# Mutations in a minibinder against DNA protection during starvation protein

The target is DNA protection during starvation protein.

Target sequence: MALNHTRNTLGEKIRIESVNQLNRGLINGIDVQRQAKQAHWNVHGPGFIELHLLFDEVYNAAIEWADLCAERLVALGGVADGRVQTVAQKTELPTYKNEFKRGLDHAAALAEALAAYGEIIRGLIDASAEIGDATTSDVFTEISRGVDDHLWKVEAHLRGE

Starting binder sequence: NRERDARRLARIAASGDYRGNADELEEIFRRSDDAENRSHAAFLLAVGDRRRYAEYVRYYQKYLRQWMRENGDDDDDRRRRR

The predicted pose of the binder on its target:
């Protein structure tokens, strides 16, 4: 992999690994974003308005998580690859089944995607720290806090059932 | 009354400022006799108060279930859709 030129003082080998890790976070973050919007579009029944709002909150947070990954990797000289074809080929999240669901079934599906994404991000915190890129590890830590918070909110709706 | 409170809730929801309207939401939540309005108020309170989010979500779901009981059986409504 060839990086764009930068005066960033992290070693090129470290920056290459960080770019790969950040692209992984980007790809899966875009899938979370799309699953949240999918739930937002398709929710219906009692409590529709409230779940509609909850799912769009997750969607907006996932936009920010993807941006954090993309902007960091570009700053390191990488090229962000969030194209829909790349996400379709490389996502590690469970497939959101495109079938009829009632409101809390959508919440459960989104909780699974958030949990899977959170596990990937937590692994990336450790991997980026191990290669010596503390700043990228901090980016993943910020995302991890956001994912855990939104998973907790979604799960709060599931625990009353 | 019920319609006035529903319009107040809609205005607050459209504003997106749930925290700044917490006193008005609390009034509706505490005093309303209408399950739908209490349910909506509880949800908006949850959005605006991270510390009490889960507590307000429980109230939202409680009053949503009450509203559903008062307005008919919705468990198998798929067969009755118009």
């Amino acid at each position: 992999m060839a990086l764009n030129h930068t005066r960033n003082t992290l070693g090129e080998k470290i920056r290459i690994e960080s770019v790969n890790q950040l692209n992984r976070g980007l790809i899966n973050g875009i899938d979370v974003q799309r699953q949240a919007k999918q739930a937002h579009w398709n929710v219906h029944g009692p409590g529709f308005i409230e779940l509609h709002l909850l799912f769009d909150e997750v969607y907006n947070a996932a936009i920010e998580w993807a941006d954090l990954c993309a902007e960091r990797l570009v700053a390191l000289g990488g090229v962000a690859d969030g194209r829909v074809q790349t996400v379709a080929q490389k996502t590690e999240l469970p497939t959101y089944k495109n079938e009829f669901k009632r409101g809390l079934d959508h919440a459960a599906a989104l909780a699974e995607a958030l949990a899977a994404y959170g596990e990937i991000i937590r692994g990336l915190i450790d991997a980026s720290a191990e290669i010596g890129d503390a700043t990228t590890s901090d980016v993943f830590t910020e995302i991890s806090r956001g994912v855990d918070d939104h998973l907790w909110k979604v799960e709060a709706h599931l625990r009353g059932e | 009354n019920r319609e006035r409170d529903a319009r107040r809730l809609a205005r607050i929801a459209a504003s997106g400022d749930y925290r700044g309207n917490a006193d008005e939401l609390e009034e509706i939540f505490r005093r309303s006799d209408d399950a739908e309005n209490r349910s909506h108020a509880a949800f908006l309170l949850a959005v605006g108060d991270r510390r009490r989010y889960a507590e307000y979500v429980r109230y939202y779901q409680k009053y949503l279930r009450q509203w559903m009981r008062e307005n008919g059986d919705d468990d198998d409504d798929r067969r009755r859709r118009r």

Every structure and binding outcome here is computed, not measured.

## Trial 1

With Y60→H/M68→Q/R79→F, predicted binding deteriorates sharply versus the template, the best design so far and initially the starting binder. In binder helix 4, Y60 lies against target E50 and H157, and M68 against target P46; binder R79 has no stable partner. The variant cannot be placed reliably. Lost nonpolar packing is a plausible cause, but no single mutation can be blamed.

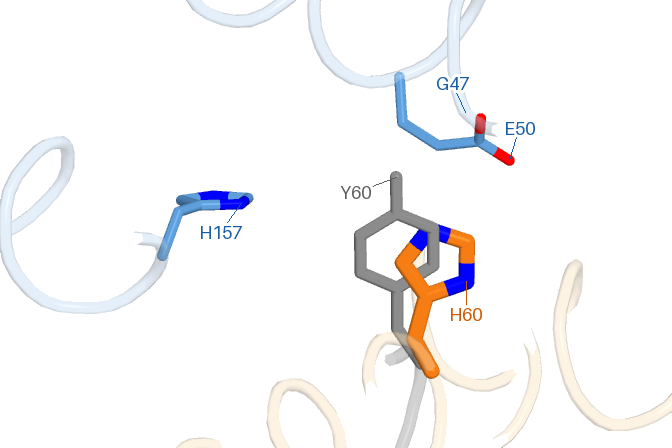
Y60→H overlaid on the earlier pose near target G47, E50 and H157, with the old side chain gray, the new one orange and target residues blue. Here and below, any dashes link polar atoms that lie close in one sampled model; a bond that most other predictions lack is treated as absent in the text.

## Trial 2

V57→Q is predicted to weaken the interface. The template's V57, in helix 4, rests against target H157, whereas the variant has no dependable binding mode. A longer, polar side chain may suit the histidine ring less well than compact valine.

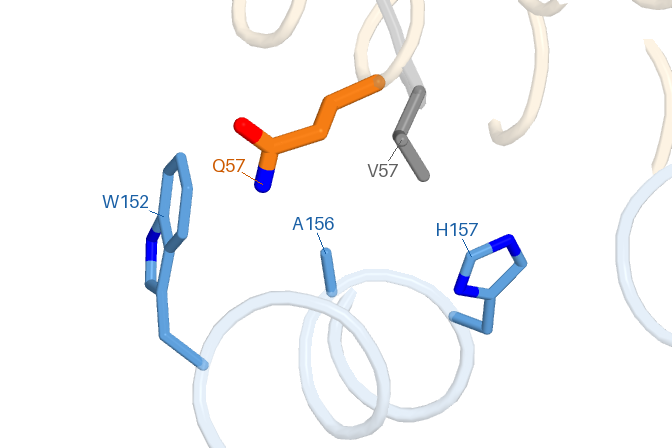
V57→Q with target W152, A156 and H157.

## Trial 3

Carrying R78→V, the binder is expected to underperform the template by a wide margin. Binder R78, in helix 5, makes no consistent target contact, and the variant's placement is uncertain. The contacts do not explain this loss.

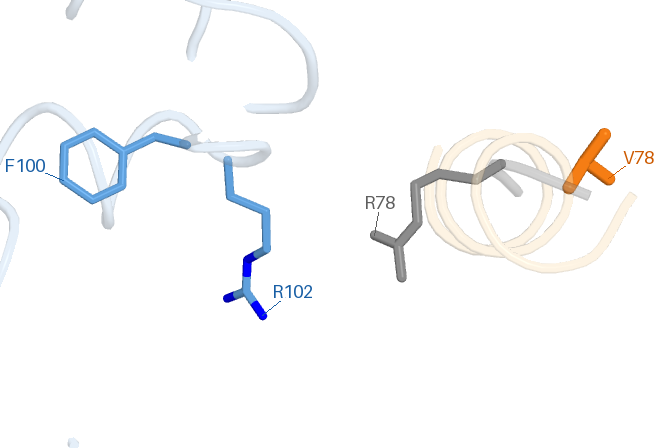
R78→V with target F100 and R102.

## Trial 4

Against the template, the L64→Y variant loses heavily on predicted affinity. Binder L64, in helix 4, covers P46 and G47 in a target loop. No reliable complex emerges with tyrosine, whose large, rigid ring may fit poorly so close to the loop's backbone.

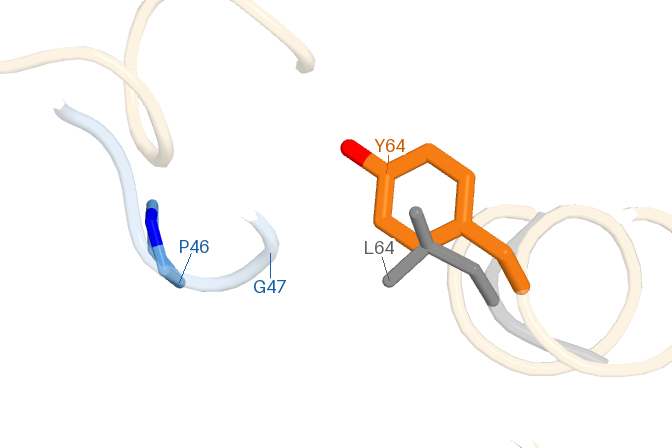
L64→Y with target P46 and G47.

## Trial 5

The R50→W variant is modelled to perform far worse than the template. R50 reaches from a binder loop to form a salt bridge with target D149. Tryptophan cannot supply that positive charge, which may be why the variant finds no well-defined position on the target.

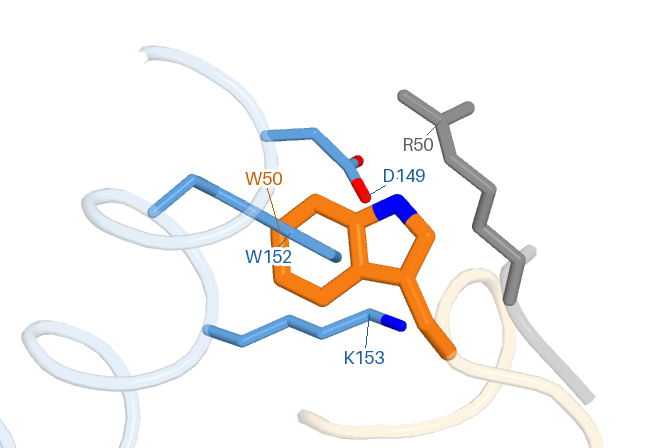
R50→W overlaid on the earlier pose, with target D149, W152 and K153.

## Trial 6

With V57→Y, computed binding falls far below that of the template. A bulky ring replaces the valine that meets target H157, and the resulting arrangement is uncertain. Together with the glutamine result, this suggests that binder position 57 favors a small nonpolar side chain.

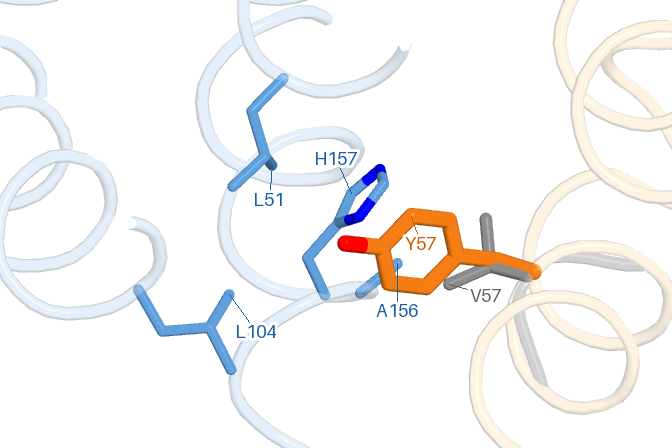
V57→Y overlaid on the earlier pose, with target L51, L104, A156 and H157.

## Trial 7

Modelling indicates that M68→R greatly weakens the interface. The binder's methionine offers a flexible, nonpolar surface to the ring of target P46. A charged arginine is probably a poorer partner, although the variant yields no trustworthy structure to inspect.

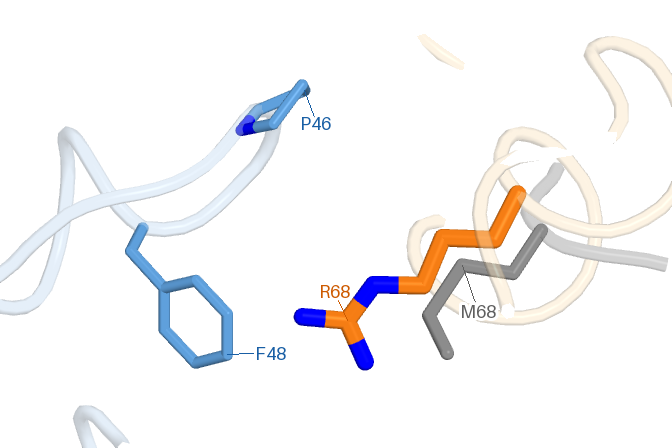
M68→R with target P46 and F48.

## Trial 8

Carrying R78→Y, the binder is predicted to outperform the template by a wide margin. Where arginine has no lasting contact, tyrosine settles against target L104. Nearby, binder D75 gains contact with target P46 and a salt bridge to target R102, which binder D77 also touches.

The aromatic ring plausibly anchors helix 5 on a hydrophobic patch. Removing the charge seems insufficient, since the shorter valine also does so and fares badly. This variant becomes the template.

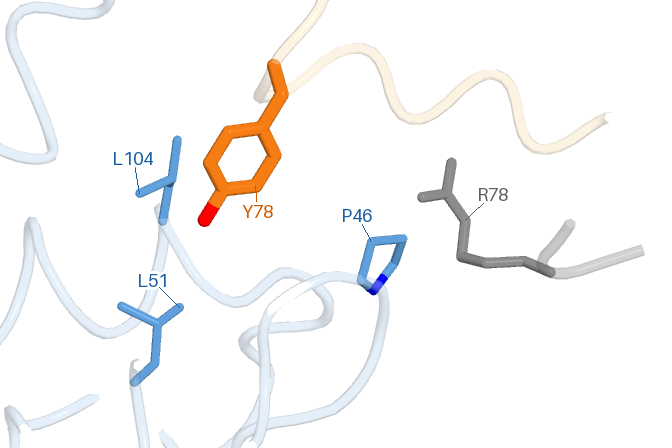
R78→Y with target P46, L51 and L104, the old binder overlaid on the new pose.

## Trial 9

Against the new template, the R50→H variant loses substantially on computed affinity. Histidine is shorter than arginine and mostly neutral, so it is unlikely to preserve the salt bridge to target D149, and the variant cannot be positioned with confidence. As with tryptophan, the result points to a need for positive charge and reach.

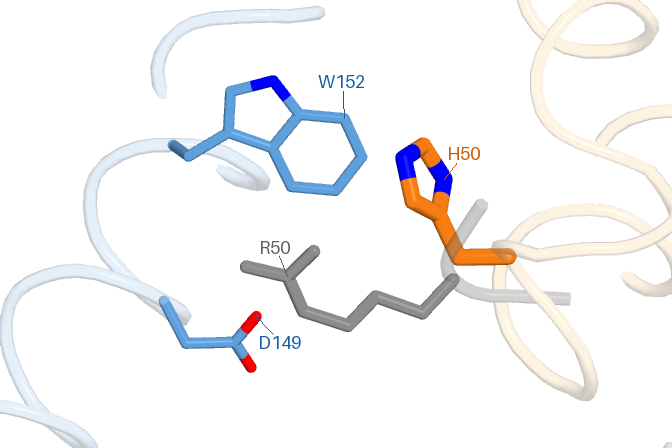
R50→H with target D149 and W152.

## Trial 10

The Y18→F/F43→W/R65→E variant is expected to perform far worse than the template. Binder F43, in helix 3, nestles among target E50, L53 and H157. The binder's loop residue Y18 only grazes target L53, and its R65, in helix 4, has no regular partner. No convincing complex forms. Tryptophan may crowd the phenylalanine site, but its effect is not isolated.

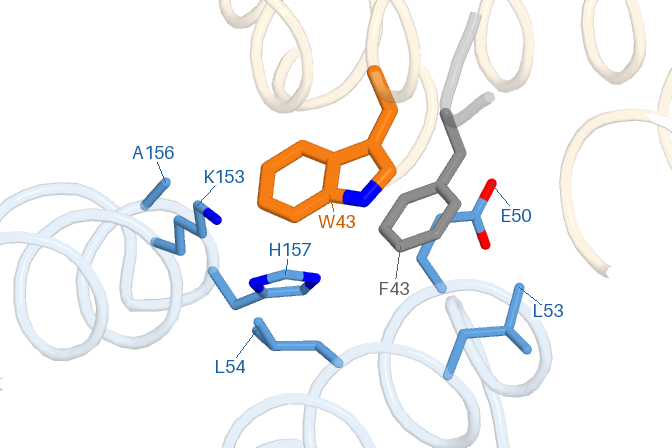
F43→W with target E50, L53, L54, K153, A156 and H157.

## Trial 11

With M68→Y, predicted binding deteriorates severely versus the template. Methionine's contact with target P46 gives way to an unresolved binding mode. Aromatic rings often pair well with proline, but the tyrosine and arginine results together suggest that this site prefers a slim, uncharged side chain.

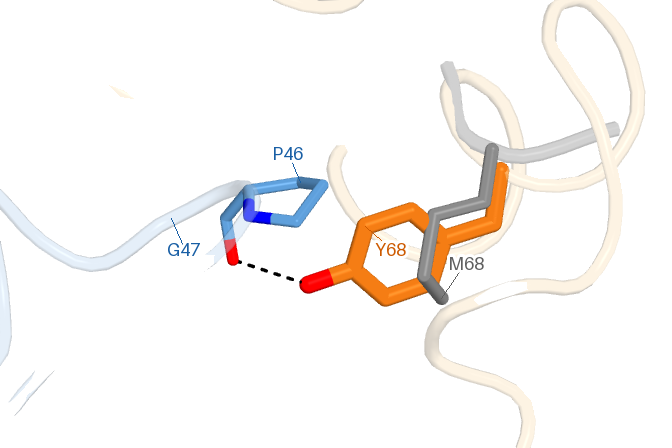
M68→Y with target P46 and G47.

## Trial 12

R79→F is computed to strengthen the interface. In binder helix 5, an arginine without a stable contact becomes a phenylalanine lying against target L104, and neighboring Y78 now reaches target P46. Binder D75 loses its contact with target P46 and its salt bridge to target R102, and binder D77 no longer rests on that arginine.

The added hydrophobic packing apparently outweighs these losses, and the variant becomes the template. The same mutation appears in the unfavorable combination of trial 1, though on a background lacking Y78, so a group's outcome need not hold for each member.

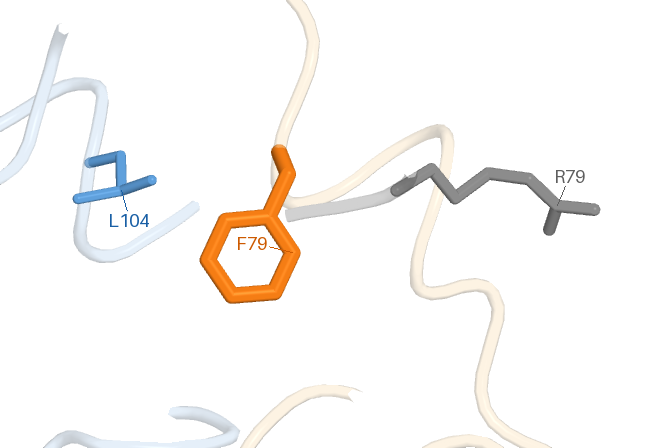
R79→F with target L104, the old binder overlaid on the new pose.

## Trial 13

Carrying R82→H, the binder is predicted to perform much like the template. Its terminal R82 touches target L104 and D105, forming a salt bridge with the latter. Histidine keeps both neighbors, trades the bridge for a hydrogen bond and adds target L158, while binder Y78 loses target P46. These changes may roughly cancel, and the mutation is not kept.

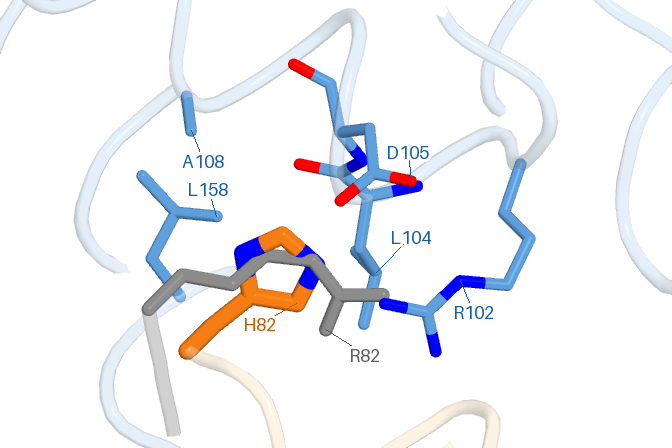
R82→H with target R102, L104, D105, A108 and L158.

## Trial 14

Against the template, the L64→G/W67→F/R82→Y variant loses heavily on modelled affinity. Glycine only brushes target P46, where leucine covers both P46 and G47. Binder F67, in helix 4, keeps tryptophan's contact with that proline. Binder Y82 lies against target L104, A108 and L158, with a hydrogen bond replacing the salt bridge to target D105.

In binder helix 3, F43 loses target H157. Binder H40 gives up its packing and original hydrogen bond with target E50 for a backbone hydrogen bond and contact with target I49, while binder S39 also bonds to E50. Glycine, which removes packing and tends to destabilize helices, is a plausible but unisolated cause.

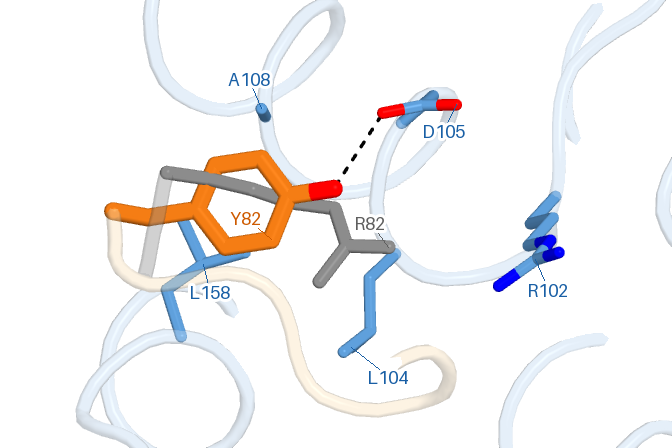
R82→Y with target R102, L104, D105, A108 and L158.

## Trial 15

The F43→L/F79→Y/R80→E variant is predicted to perform far worse than the template. Binder L43 retains target E50 and L53 but not H157, Y79 lacks phenylalanine's contact with target L104, and loop residue E80 loses arginine's glancing contact with target D105.

The binder also shifts, bringing its R50 near the like-charged target K153 and separating its Y53 from target A156. Binder H40 moves from target E50 to I49, and binder S39 bonds to E50 instead. Thinner packing and charge repulsion may both contribute, but the mutations' effects cannot be separated.

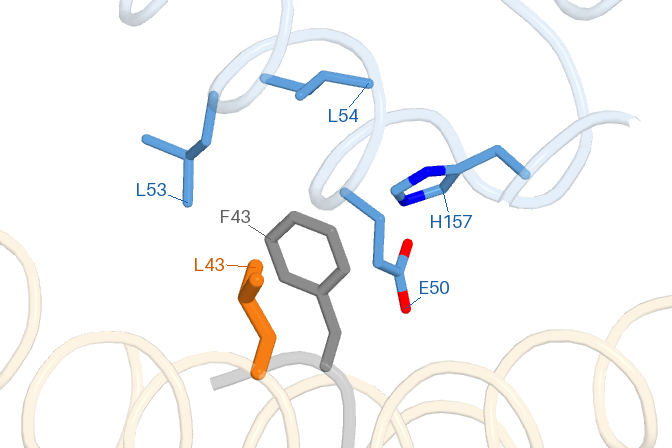
F43→L with target E50, L53, L54 and H157.

## Trial 16

With V47→M/D73→I/R80→G, predicted binding improves over the template. In binder helix 3, the longer methionine reaches target L53, whereas valine has no steady partner. In the binder's loops, I73 skims target P46 just as aspartate does, and G80 gives up a marginal contact with target D105.

Binder D77 gains target P46, and binder Y78 gains target G47 and a backbone-to-backbone hydrogen bond with target L104. Binder Y60 loses its hydrogen bond to the backbone of target G47. New nonpolar packing and a more flexible tail may both help, but no mutation can be credited alone. All three are kept.

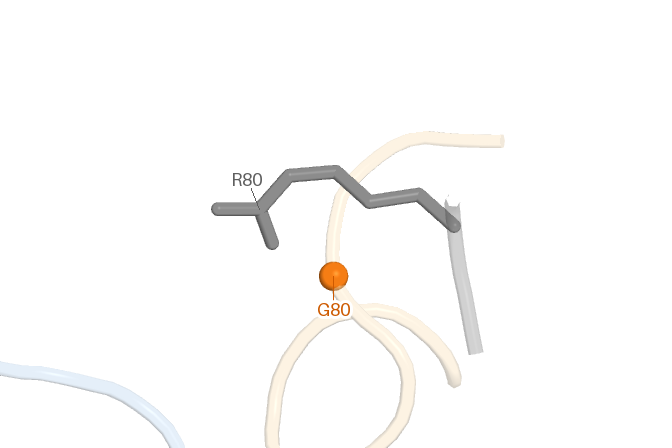
R80→G with the old binder overlaid on the new pose and no target residue close enough to draw.

## Final design and target preferences

The best design carries V47→M/D73→I/R78→Y/R79→F/R80→G. It is predicted to bind far better than the starting binder, with a confidently modelled interface.

Final binder sequence: NRERDARRLARIAASGDYRGNADELEEIFRRSDDAENRSHAAFLLAMGDRRRYAEYVRYYQKYLRQWMRENGIDDDDYFGRR

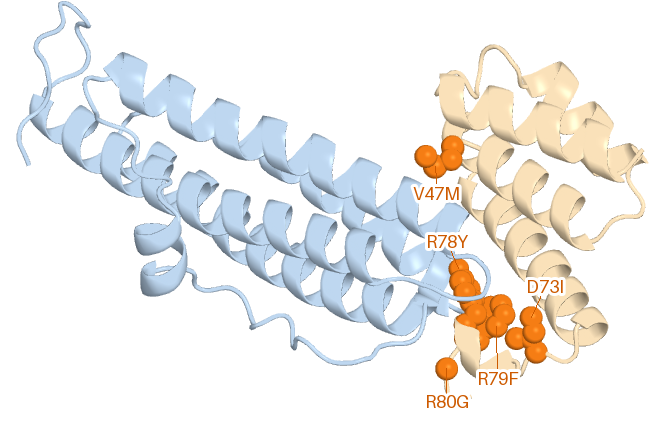
The final complex, with the target pale blue, the binder pale orange and side chains that differ from the start as orange spheres.

The predictions favor an aromatic and nonpolar face against the target's helices. Binder F43 and Y60 meet target E50 and H157, binder M47 meets target L53, binder Y53 covers target W152, K153 and A156, and a compact binder V57 rests on target H157. Polar contacts complete this face: binder H40 hydrogen-bonds to target E50, binder Y53 and Q61 to target H157, and a long, positive binder R50 pairs with target D149.

At the target's loops, the predictions favor binder L64, W67 and M68 around target P46, and aromatic binder residues at 78 and 79 against target L104, with binder D77 pairing with target R102. Binder position 82 tolerates arginine or histidine. They disfavor losing the binder's charge at 50, larger or polar residues at 57, tyrosine at 64 or 68, arginine at 68 and valine at 78.